# Designing a minibinder against Colicin-D

The target is Colicin-D from Serratia rubidaea, possibly a single domain of it. Its binding site combines strands, loops and part of a helix.

Target sequence: MSNERNGGDQPGNELGWYAYPGDSQNAERELGKRLDKKFKHAAEFGIADTQKNHAALIKFRDAVTAHLTDRDTIKWGTYLPIKDSTVFFNTKTKNVVVLSGDNHFVSGWRLQEGTQQYKKCIEQGILG

Starting binder, 86 residues: DLEEKIQAILAKRGSPKELFREMAKLISGMSKEEKREAFRLFQELYIKKLKEEGSDSKEIQKVASEILTYRAKFLNNDDNIEDILN

Co-folded model of the target and the binder:
């Protein structure tokens, strides 16, 4: 019997990746801290801003959200440094976004074709 | 046995697209999670076959990338495989 619960491999369709228990303002603040820490990757998601400020972080958050809801993004692989992590790989941009086992943002960047990291990711679903 | 059925598909002559089409037909009735595991196994076995046939790393990566693209289309859209692969 077919099990057709939900569509794609996109976490935006399956997961509330913004969510932290108990407080939406705390959840947004904690995500902002994580994005701030990883802002060095923002350009790879199309963010032209070079200064890290509130507006640029919102653009980065929106770009990560767009990645996670993109029809070309698949749930594919594990990020070895983080137990139970999930890699969300976009087949067109070659960007990845990594979520923890609790679906919290860990990081994101563009995989470079020709590297061992890219090779292991697309062939085996192993990142890190 | 899923692995045996996947090996039978991989034994056929065909492009990655044609072999993926056969794989999609095989698993069309499975749950989303079962489809993910089946595709993982399909890609593992396909890459193993290509290595045994002496394919170089560049070709293997091209095929792996192509299969992931088909997977995205198949799992993130309707299950109309003919529209997806046409």
């Amino acid at each position: 019997m077919s099990n057709e619960r939900n569509g794609g491999d996109q976490p935006g369709n399956e997961l509330g990746w913004y969510a932290y228990p108990g407080d939406s303002q705390n959840a947004e603040r904690e995500l902002g801290k994580r994005l701030d820490k990883k802002f060095k990757h923002a350009a790879e998601f199309g963010i032209a801003d070079t200064q890290k400020n509130h507006a640029a972080l919102i653009k980065f958050r929106d770009a990560v959200t767009a990645h996670l809801t993109d029809r070309d993004t698949i749930k594919w692989g594990t990020y070895l440094p983080i137990k139970d992590s999930t890699v969300f790989f976009n087949t067109k941009t070659k960007n990845v976004v990594v979520l923890s086992g609790d679906n919290h943002f860990v990081s994101g960047w563009r995989l470079q074709e020709g590297t061992q990291q890219y090779k292991k990711c697309i062939e085996q679903g192993i990142l890190g | 046995d899923l692995e045996e059925k996947i090996q039978a598909i991989l034994a056929k002559r065909g492009s990655p697209k044609e072999l993926f089409r056969e794989m999609a037909k095989l698993i069309s009735g499975m749950s989303k999670e079962e489809k993910r595991e089946a595709f993982r196994l399909f890609q593992e076995l396909y890459i193993k076959k290509l290595k045994e046939e002496g394919s170089d790393s560049k070709e293997i990566q091209k095929v792996a990338s192509e299969i992931l693209t088909y997977r995205a289309k198949f799992l993130n859209n309707d299950d109309n495989i003919e529209d997806i692969l046409n």

The site includes the target's hydrophobic Ile74, Trp76, Phe89 and Ile122, along with charged residues such as Arg71, Asp72, Lys119 and Glu123. All structures and binding effects here are computed predictions, not measurements. Each mutant is made from, and compared with, the best design so far, called the template.

## 1. Ile47Ala

What happens when this helix 3 isoleucine shrinks to alanine?

The predicted effect is neutral, and the template stays. Alanine still rests against the target's Glu123, so the extra bulk appears dispensable.

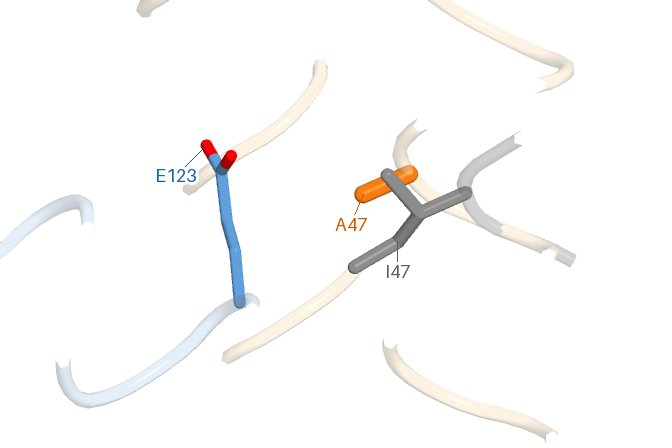
Ile47Ala, with the old side chain in gray, the new one in orange and the target's Glu123 in blue. Only one of the repeated predictions is pictured each time, with dashes for its possible hydrogen bonds; the text follows the consensus of the predictions, so the two can differ.

## 2. Ser31Ala and Leu68Pro

How do a loop alanine and a helix 4 proline fare together?

Their predicted effect is strongly negative, and both are dropped. Ser31 has no stable partner, whereas Leu68 nestles among the target's Ile74, Trp76, Phe89 and Ile122. The mutant cannot be placed reliably on the target. Proline, which disrupts helices, is the likelier cause.

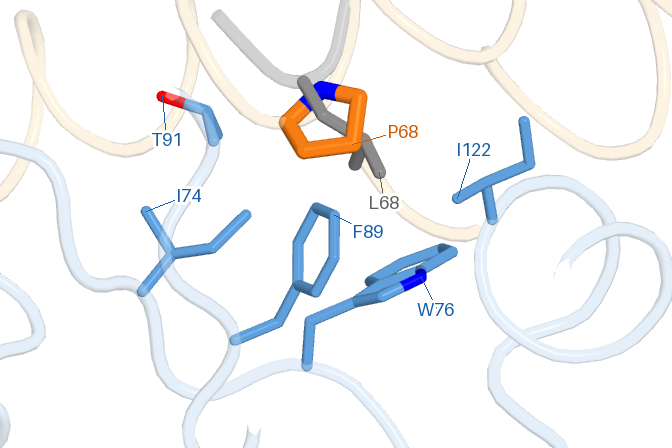
Leu68Pro overlaid on the template's pose, with target Ile74, Trp76, Phe89 and Ile122.

## 3. Ser31Ala

What does the loop mutation do alone?

Its predicted effect is neutral, so serine stays. Neither side chain holds a contact with the target, which points to Leu68Pro as the source of the previous loss.

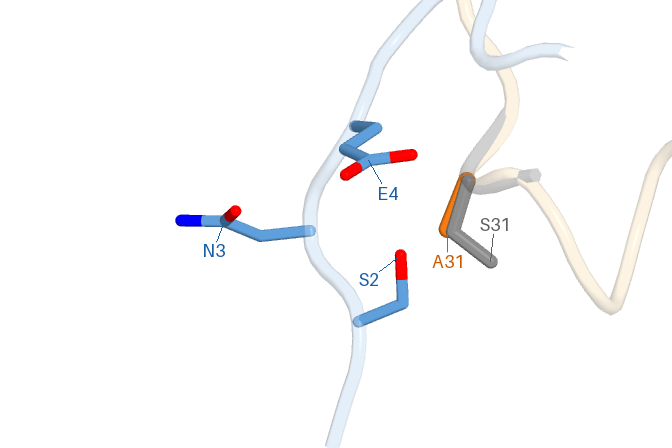
Ser31Ala with target Ser2, Asn3 and Glu4.

## 4. Gln43Thr

What follows when threonine replaces this helix 3 glutamine?

The predicted effect is strongly negative. Both residues touch the target's Trp76, but only glutamine hydrogen-bonds to the backbone of its Ile122. Threonine is probably too short to reach.

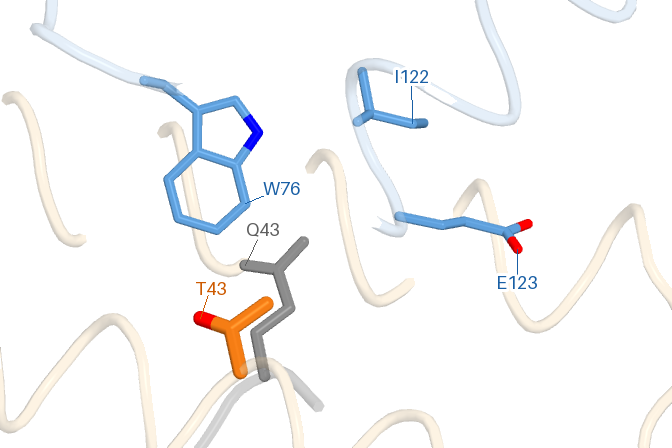
Gln43Thr with target Trp76, Ile122 and Glu123.

## 5. Asn77Arg

How does arginine fare in the loop after helix 4?

The predicted effect is positive, and this mutant becomes the template. Asparagine hydrogen-bonds to the target's Arg71. Arginine instead lies against that residue and forms a salt bridge with neighbouring Asp72, gains that apparently outweigh the repulsion between like charges.

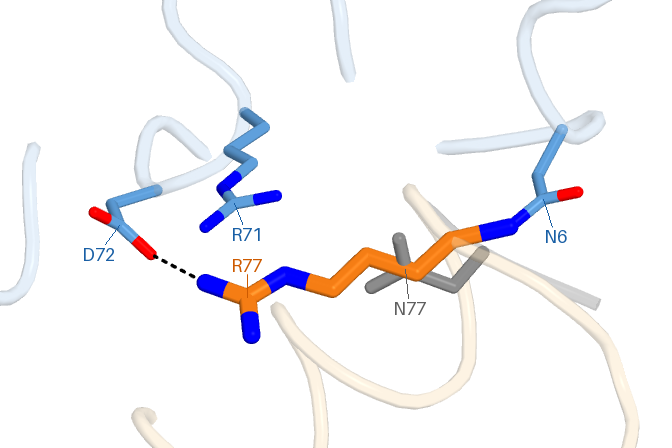
Asn77Arg with target Asn6, Arg71 and Asp72.

## 6. Asn76Glu

What does glutamate do at the end of helix 4?

It has a strongly negative predicted effect. Asn76 hydrogen-bonds to the target backbone at Asp9, Arg71 and Thr73, while glutamate merely touches target Ile74. Being longer and unable to donate hydrogen bonds, its side chain probably cannot sustain that network.

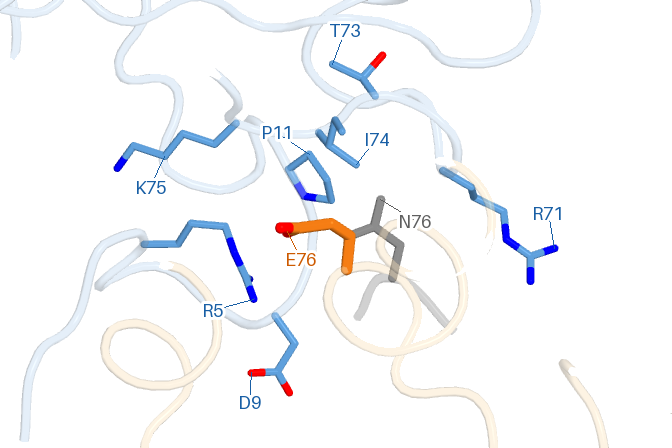
Asn76Glu with target Asp9, Arg71, Thr73 and Ile74.

## 7. Leu68Val

What if this helix 4 leucine becomes valine?

The predicted effect is strongly negative. Leucine fits the target's hydrophobic patch around Trp76 and Phe89, but with valine no dependable binding arrangement emerges. Like proline, valine has less reach and suits helices less well, and either could matter.

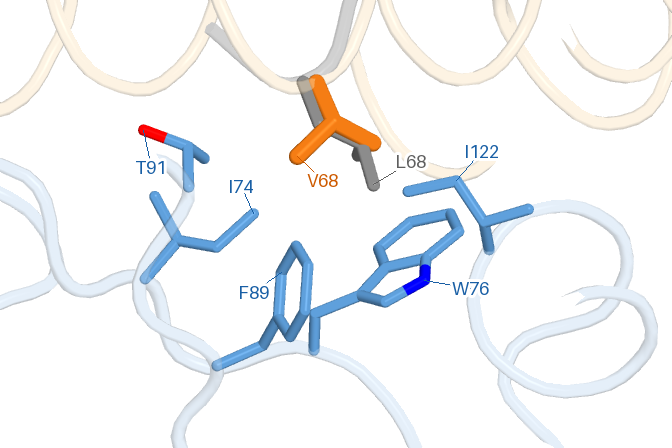
Leu68Val with target Ile74, Trp76, Phe89 and Ile122.

## 8. Gln61Leu

How does leucine compare with glutamine early in helix 4?

Its predicted effect is strongly negative. Gln61 lies against the target's Lys119 and Ile122, whereas the mutant's placement is uncertain. A slender side chain with a polar tip may suit this partly charged surface better.

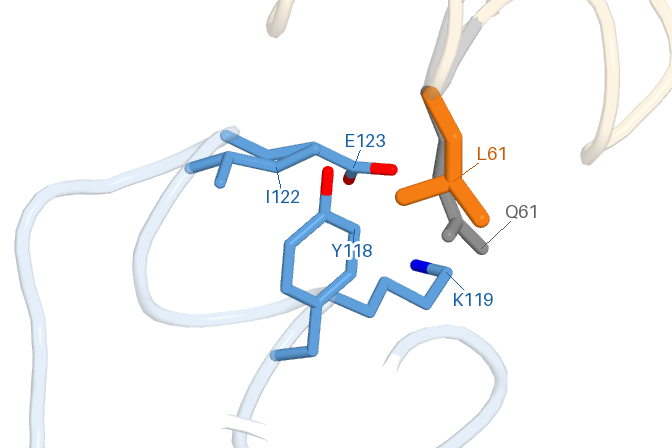
Gln61Leu overlaid on the template's pose, with target Lys119 and Ile122.

## 9. Lys51Asp

What comes of reversing this charge in helix 3?

The predicted effect is neutral, leaving the template unchanged. Lysine forms a salt bridge with the target's Glu123 but sits near its Lys119. Aspartate engages neither, so the lost attraction and lost repulsion may cancel.

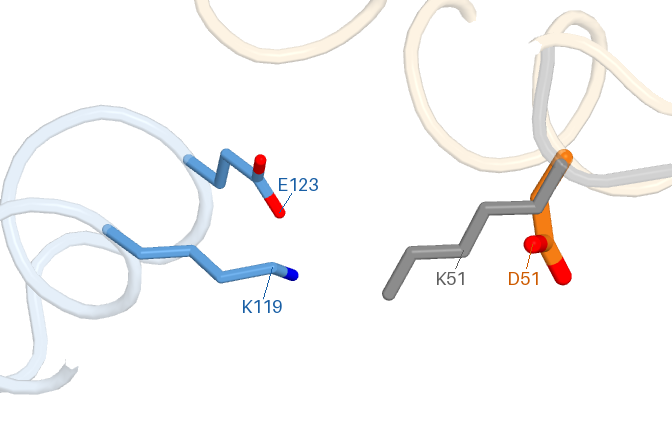
Lys51Asp with target Lys119 and Glu123.

## 10. Thr69Tyr

What does an aromatic ring do at this helix 4 position?

The predicted effect is strongly negative. Both residues only graze the target's Thr91, so local contacts do not explain it. Elsewhere, binder Arg36 and Arg40 lose contact with target Lys75 and Trp76 respectively, hinting that helix 3 shifts.

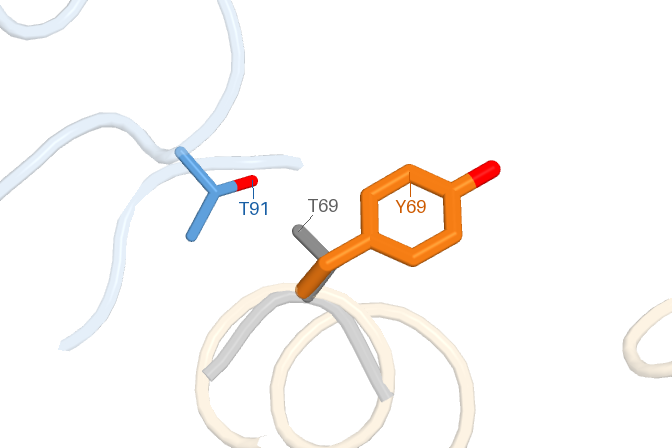
Thr69Tyr with target Thr91.

## 11. Gln43Ile

How does a hydrophobic residue fare at this helix 3 position?

Isoleucine has a strongly negative predicted effect. Like threonine, it keeps contact with the target's Trp76 but loses the hydrogen bond to the Ile122 backbone, strengthening the inference that this bond matters.

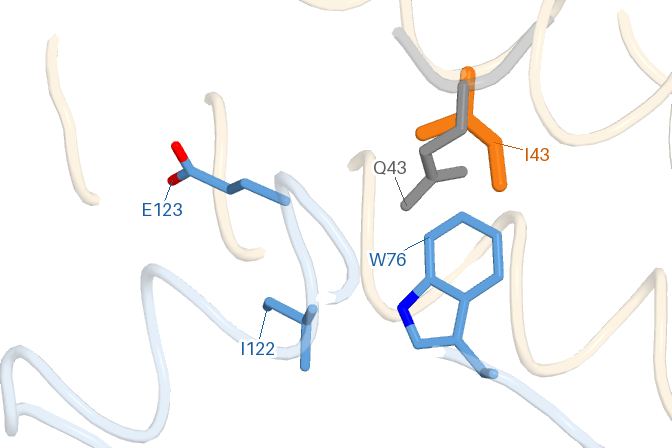
Gln43Ile with target Trp76, Ile122 and Glu123.

## 12. Arg71Trp

What if the binder's own Arg71, in helix 4, becomes tryptophan?

The predicted effect is positive, making this the new template. Tryptophan keeps arginine's contact with target Ile74 but gives up a salt bridge to Asp9 and a hydrogen bond to the Lys75 backbone. Binder Phe39 now meets target Trp76, and binder Ile47 meets target Glu123, so better packing may repay the polar losses.

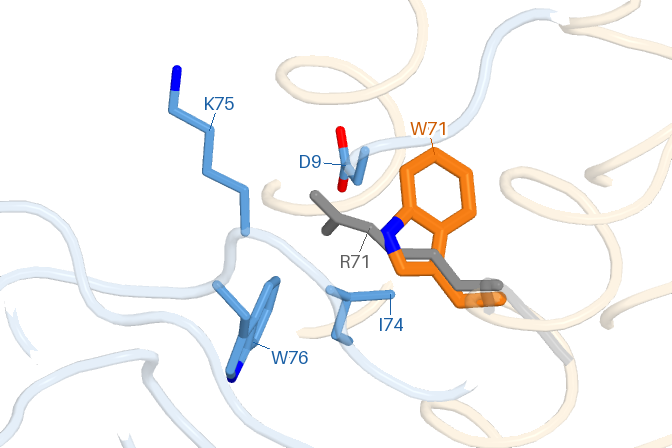
Arg71Trp with target Asp9, Ile74, Lys75 and Trp76.

## 13. Gln43Ile and Gln61Ile

What happens with isoleucine at both positions, in helices 3 and 4?

The pair's predicted effect is strongly negative. Position 43 again loses its hydrogen bond, while position 61 keeps target Lys119 but trades Ile122 for Glu123. Gln43Ile is already damaging alone in an earlier template, so the share due to Gln61Ile is unknown.

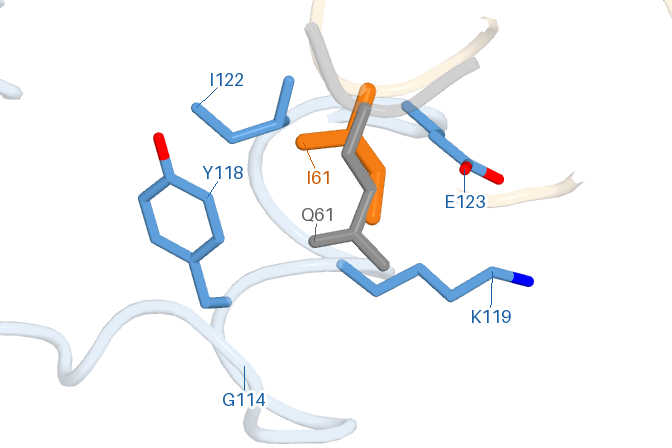
Gln61Ile with target Lys119, Ile122 and Glu123.

## 14. Ser65Met and Trp71Val

What comes of enlarging one helix 4 residue and shrinking another?

The predicted effect is positive, and both mutations enter the template. Serine hydrogen-bonds to the target's Lys94, whereas methionine spreads across its Phe89, Thr91, Lys94, Tyr118 and Ile122. Valine, like tryptophan, touches target Ile74. Methionine's flexible, nonpolar chain plausibly buries more surface, but neither mutation is tested alone.

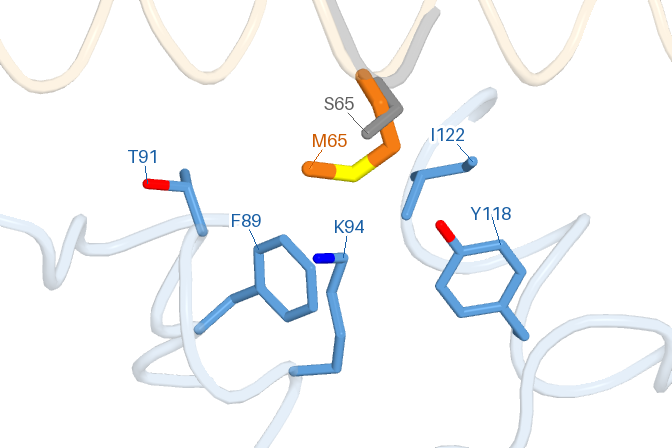
Ser65Met with target Phe89, Thr91, Lys94, Tyr118 and Ile122.

## 15. Lys51Met

What does removing this helix 3 charge do?

The predicted effect is neutral, and lysine stays. Methionine avoids lysine's close approach to the target's positive Lys119 but finds no lasting contact of its own.

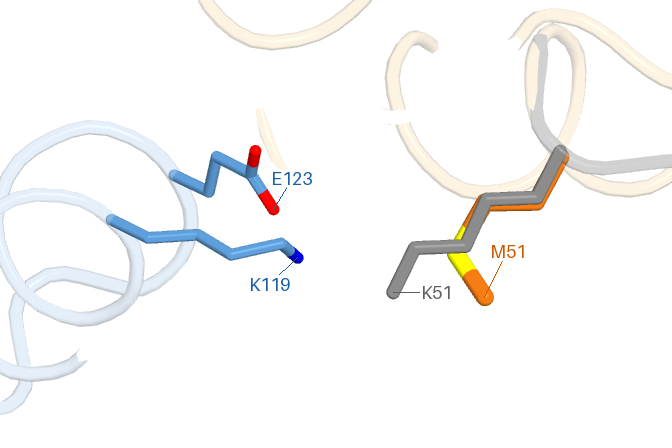
Lys51Met with target Lys119 and Glu123.

## 16. Gln61Asp and Asn76His

How do these mutations, far apart on helix 4, fare together?

Their predicted effect is negative. Asp61 gains a salt bridge to target Lys119, but loses Ile122 and approaches the like-charged Glu123. His76 keeps the hydrogen bond to the target's Thr73 backbone and adds one to Gln10, but loses that to the Arg71 backbone. Either mutation could be responsible.

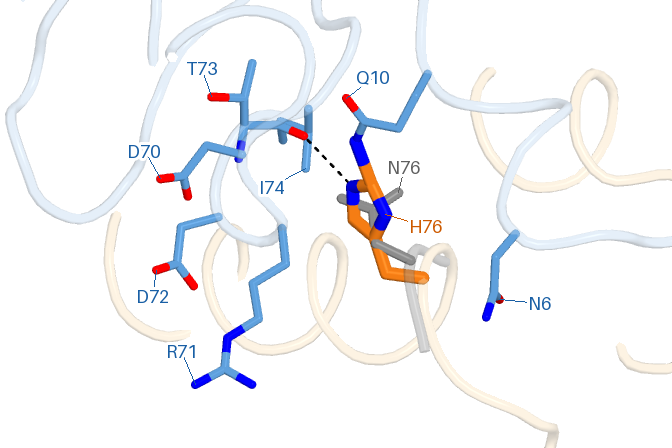
Asn76His with target Gln10, Arg71 and Thr73.

## 17. Phe39Met

What if a flexible chain replaces this helix 3 ring?

The predicted effect is neutral, so phenylalanine remains. Both residues only brush the target's Trp76, suggesting that little depends on this contact in the current template.

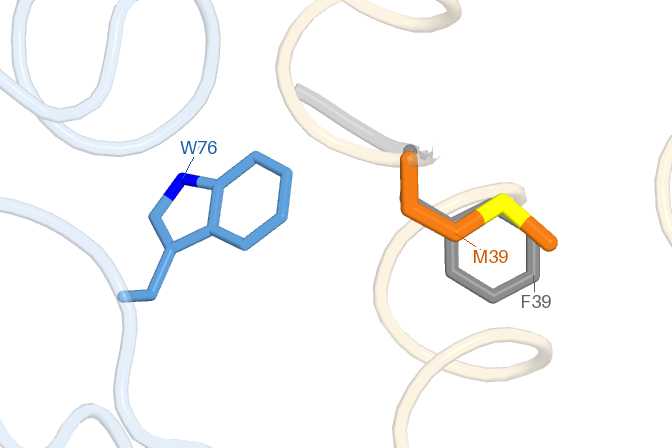
Phe39Met with target Trp76.

## 18. Gln61Trp

How does tryptophan fare at this helix 4 position?

It brings a strongly negative predicted effect. Glutamine's contacts with target Lys119 and Ile122 give way to contact with Gly114, and binder Val71 leaves target Ile74. The ring probably cannot fit where glutamine lies.

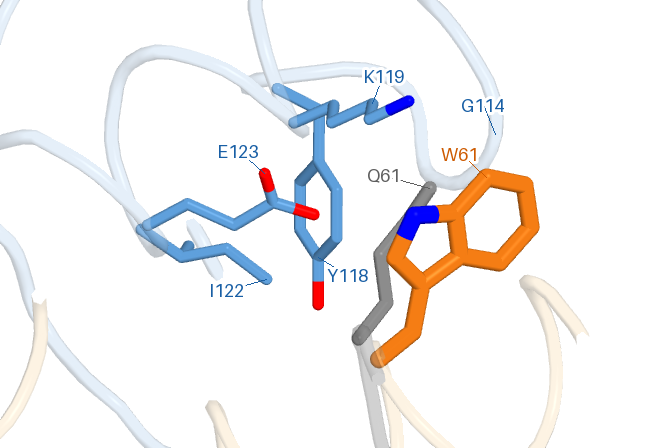
Gln61Trp with target Gly114, Lys119 and Ile122.

## 19. Arg36Ser

What follows when this helix 3 arginine becomes serine?

The predicted effect is neutral, and the template is retained. Arginine leans on the target's Lys75 despite their like charges. Serine has no regular partner, so it may shed packing and repulsion in similar measure.

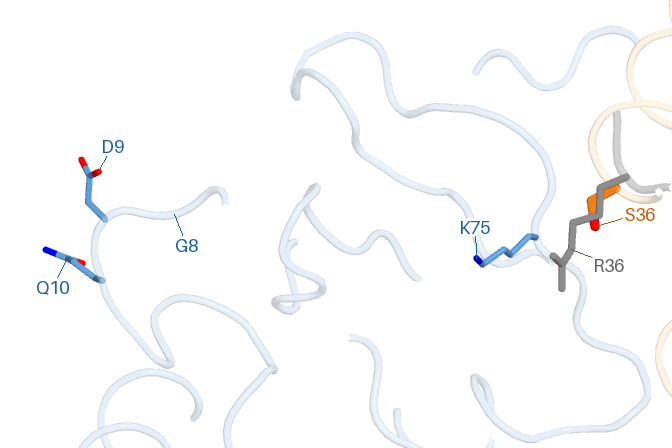
Arg36Ser with target Asp9 and Lys75.

## What this target wants from a binder

The best design is mutant 14, which differs from the start by Ser65Met, Arg71Val and Asn77Arg. Their combined predicted effect is strongly positive, and the interface is modelled with confidence.

Final sequence: DLEEKIQAILAKRGSPKELFREMAKLISGMSKEEKREAFRLFQELYIKKLKEEGSDSKEIQKVAMEILTYVAKFLNRDDNIEDILN

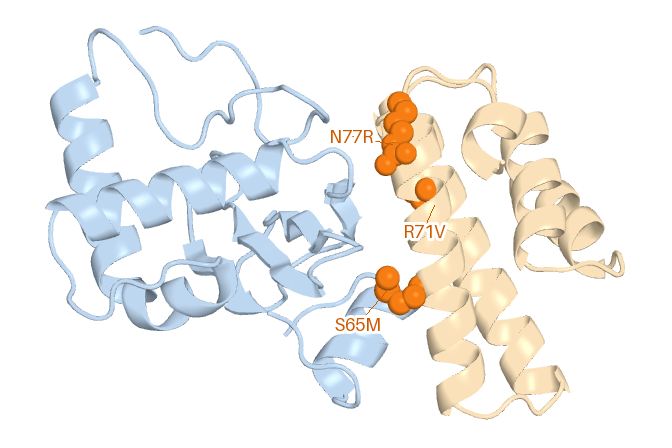
The final complex, with the target in pale blue, the binder in pale orange and the side chains that differ from the start as orange spheres.

The predictions favor a nonpolar face on helix 4. Leu68 covers the target's Ile74, Trp76, Phe89 and Ile122, with a long, flexible Met65 and a hydrophobic residue at position 71 alongside.

Around this core, they favor amide side chains: Gln43 and Asn76 hydrogen-bond to the target backbone, and Gln61 lies against target Lys119 and Ile122. Arginine at position 77 adds a salt bridge to target Asp72. Binder positions 31, 36, 39, 47 and 51 tolerate the substitutions tried.

The predictions argue against proline or valine at 68, threonine or isoleucine at 43, glutamate at 76, leucine or tryptophan at 61, and tyrosine at 69. Added hydrophobicity appears to help only where it fits and leaves the contacts of those amides intact.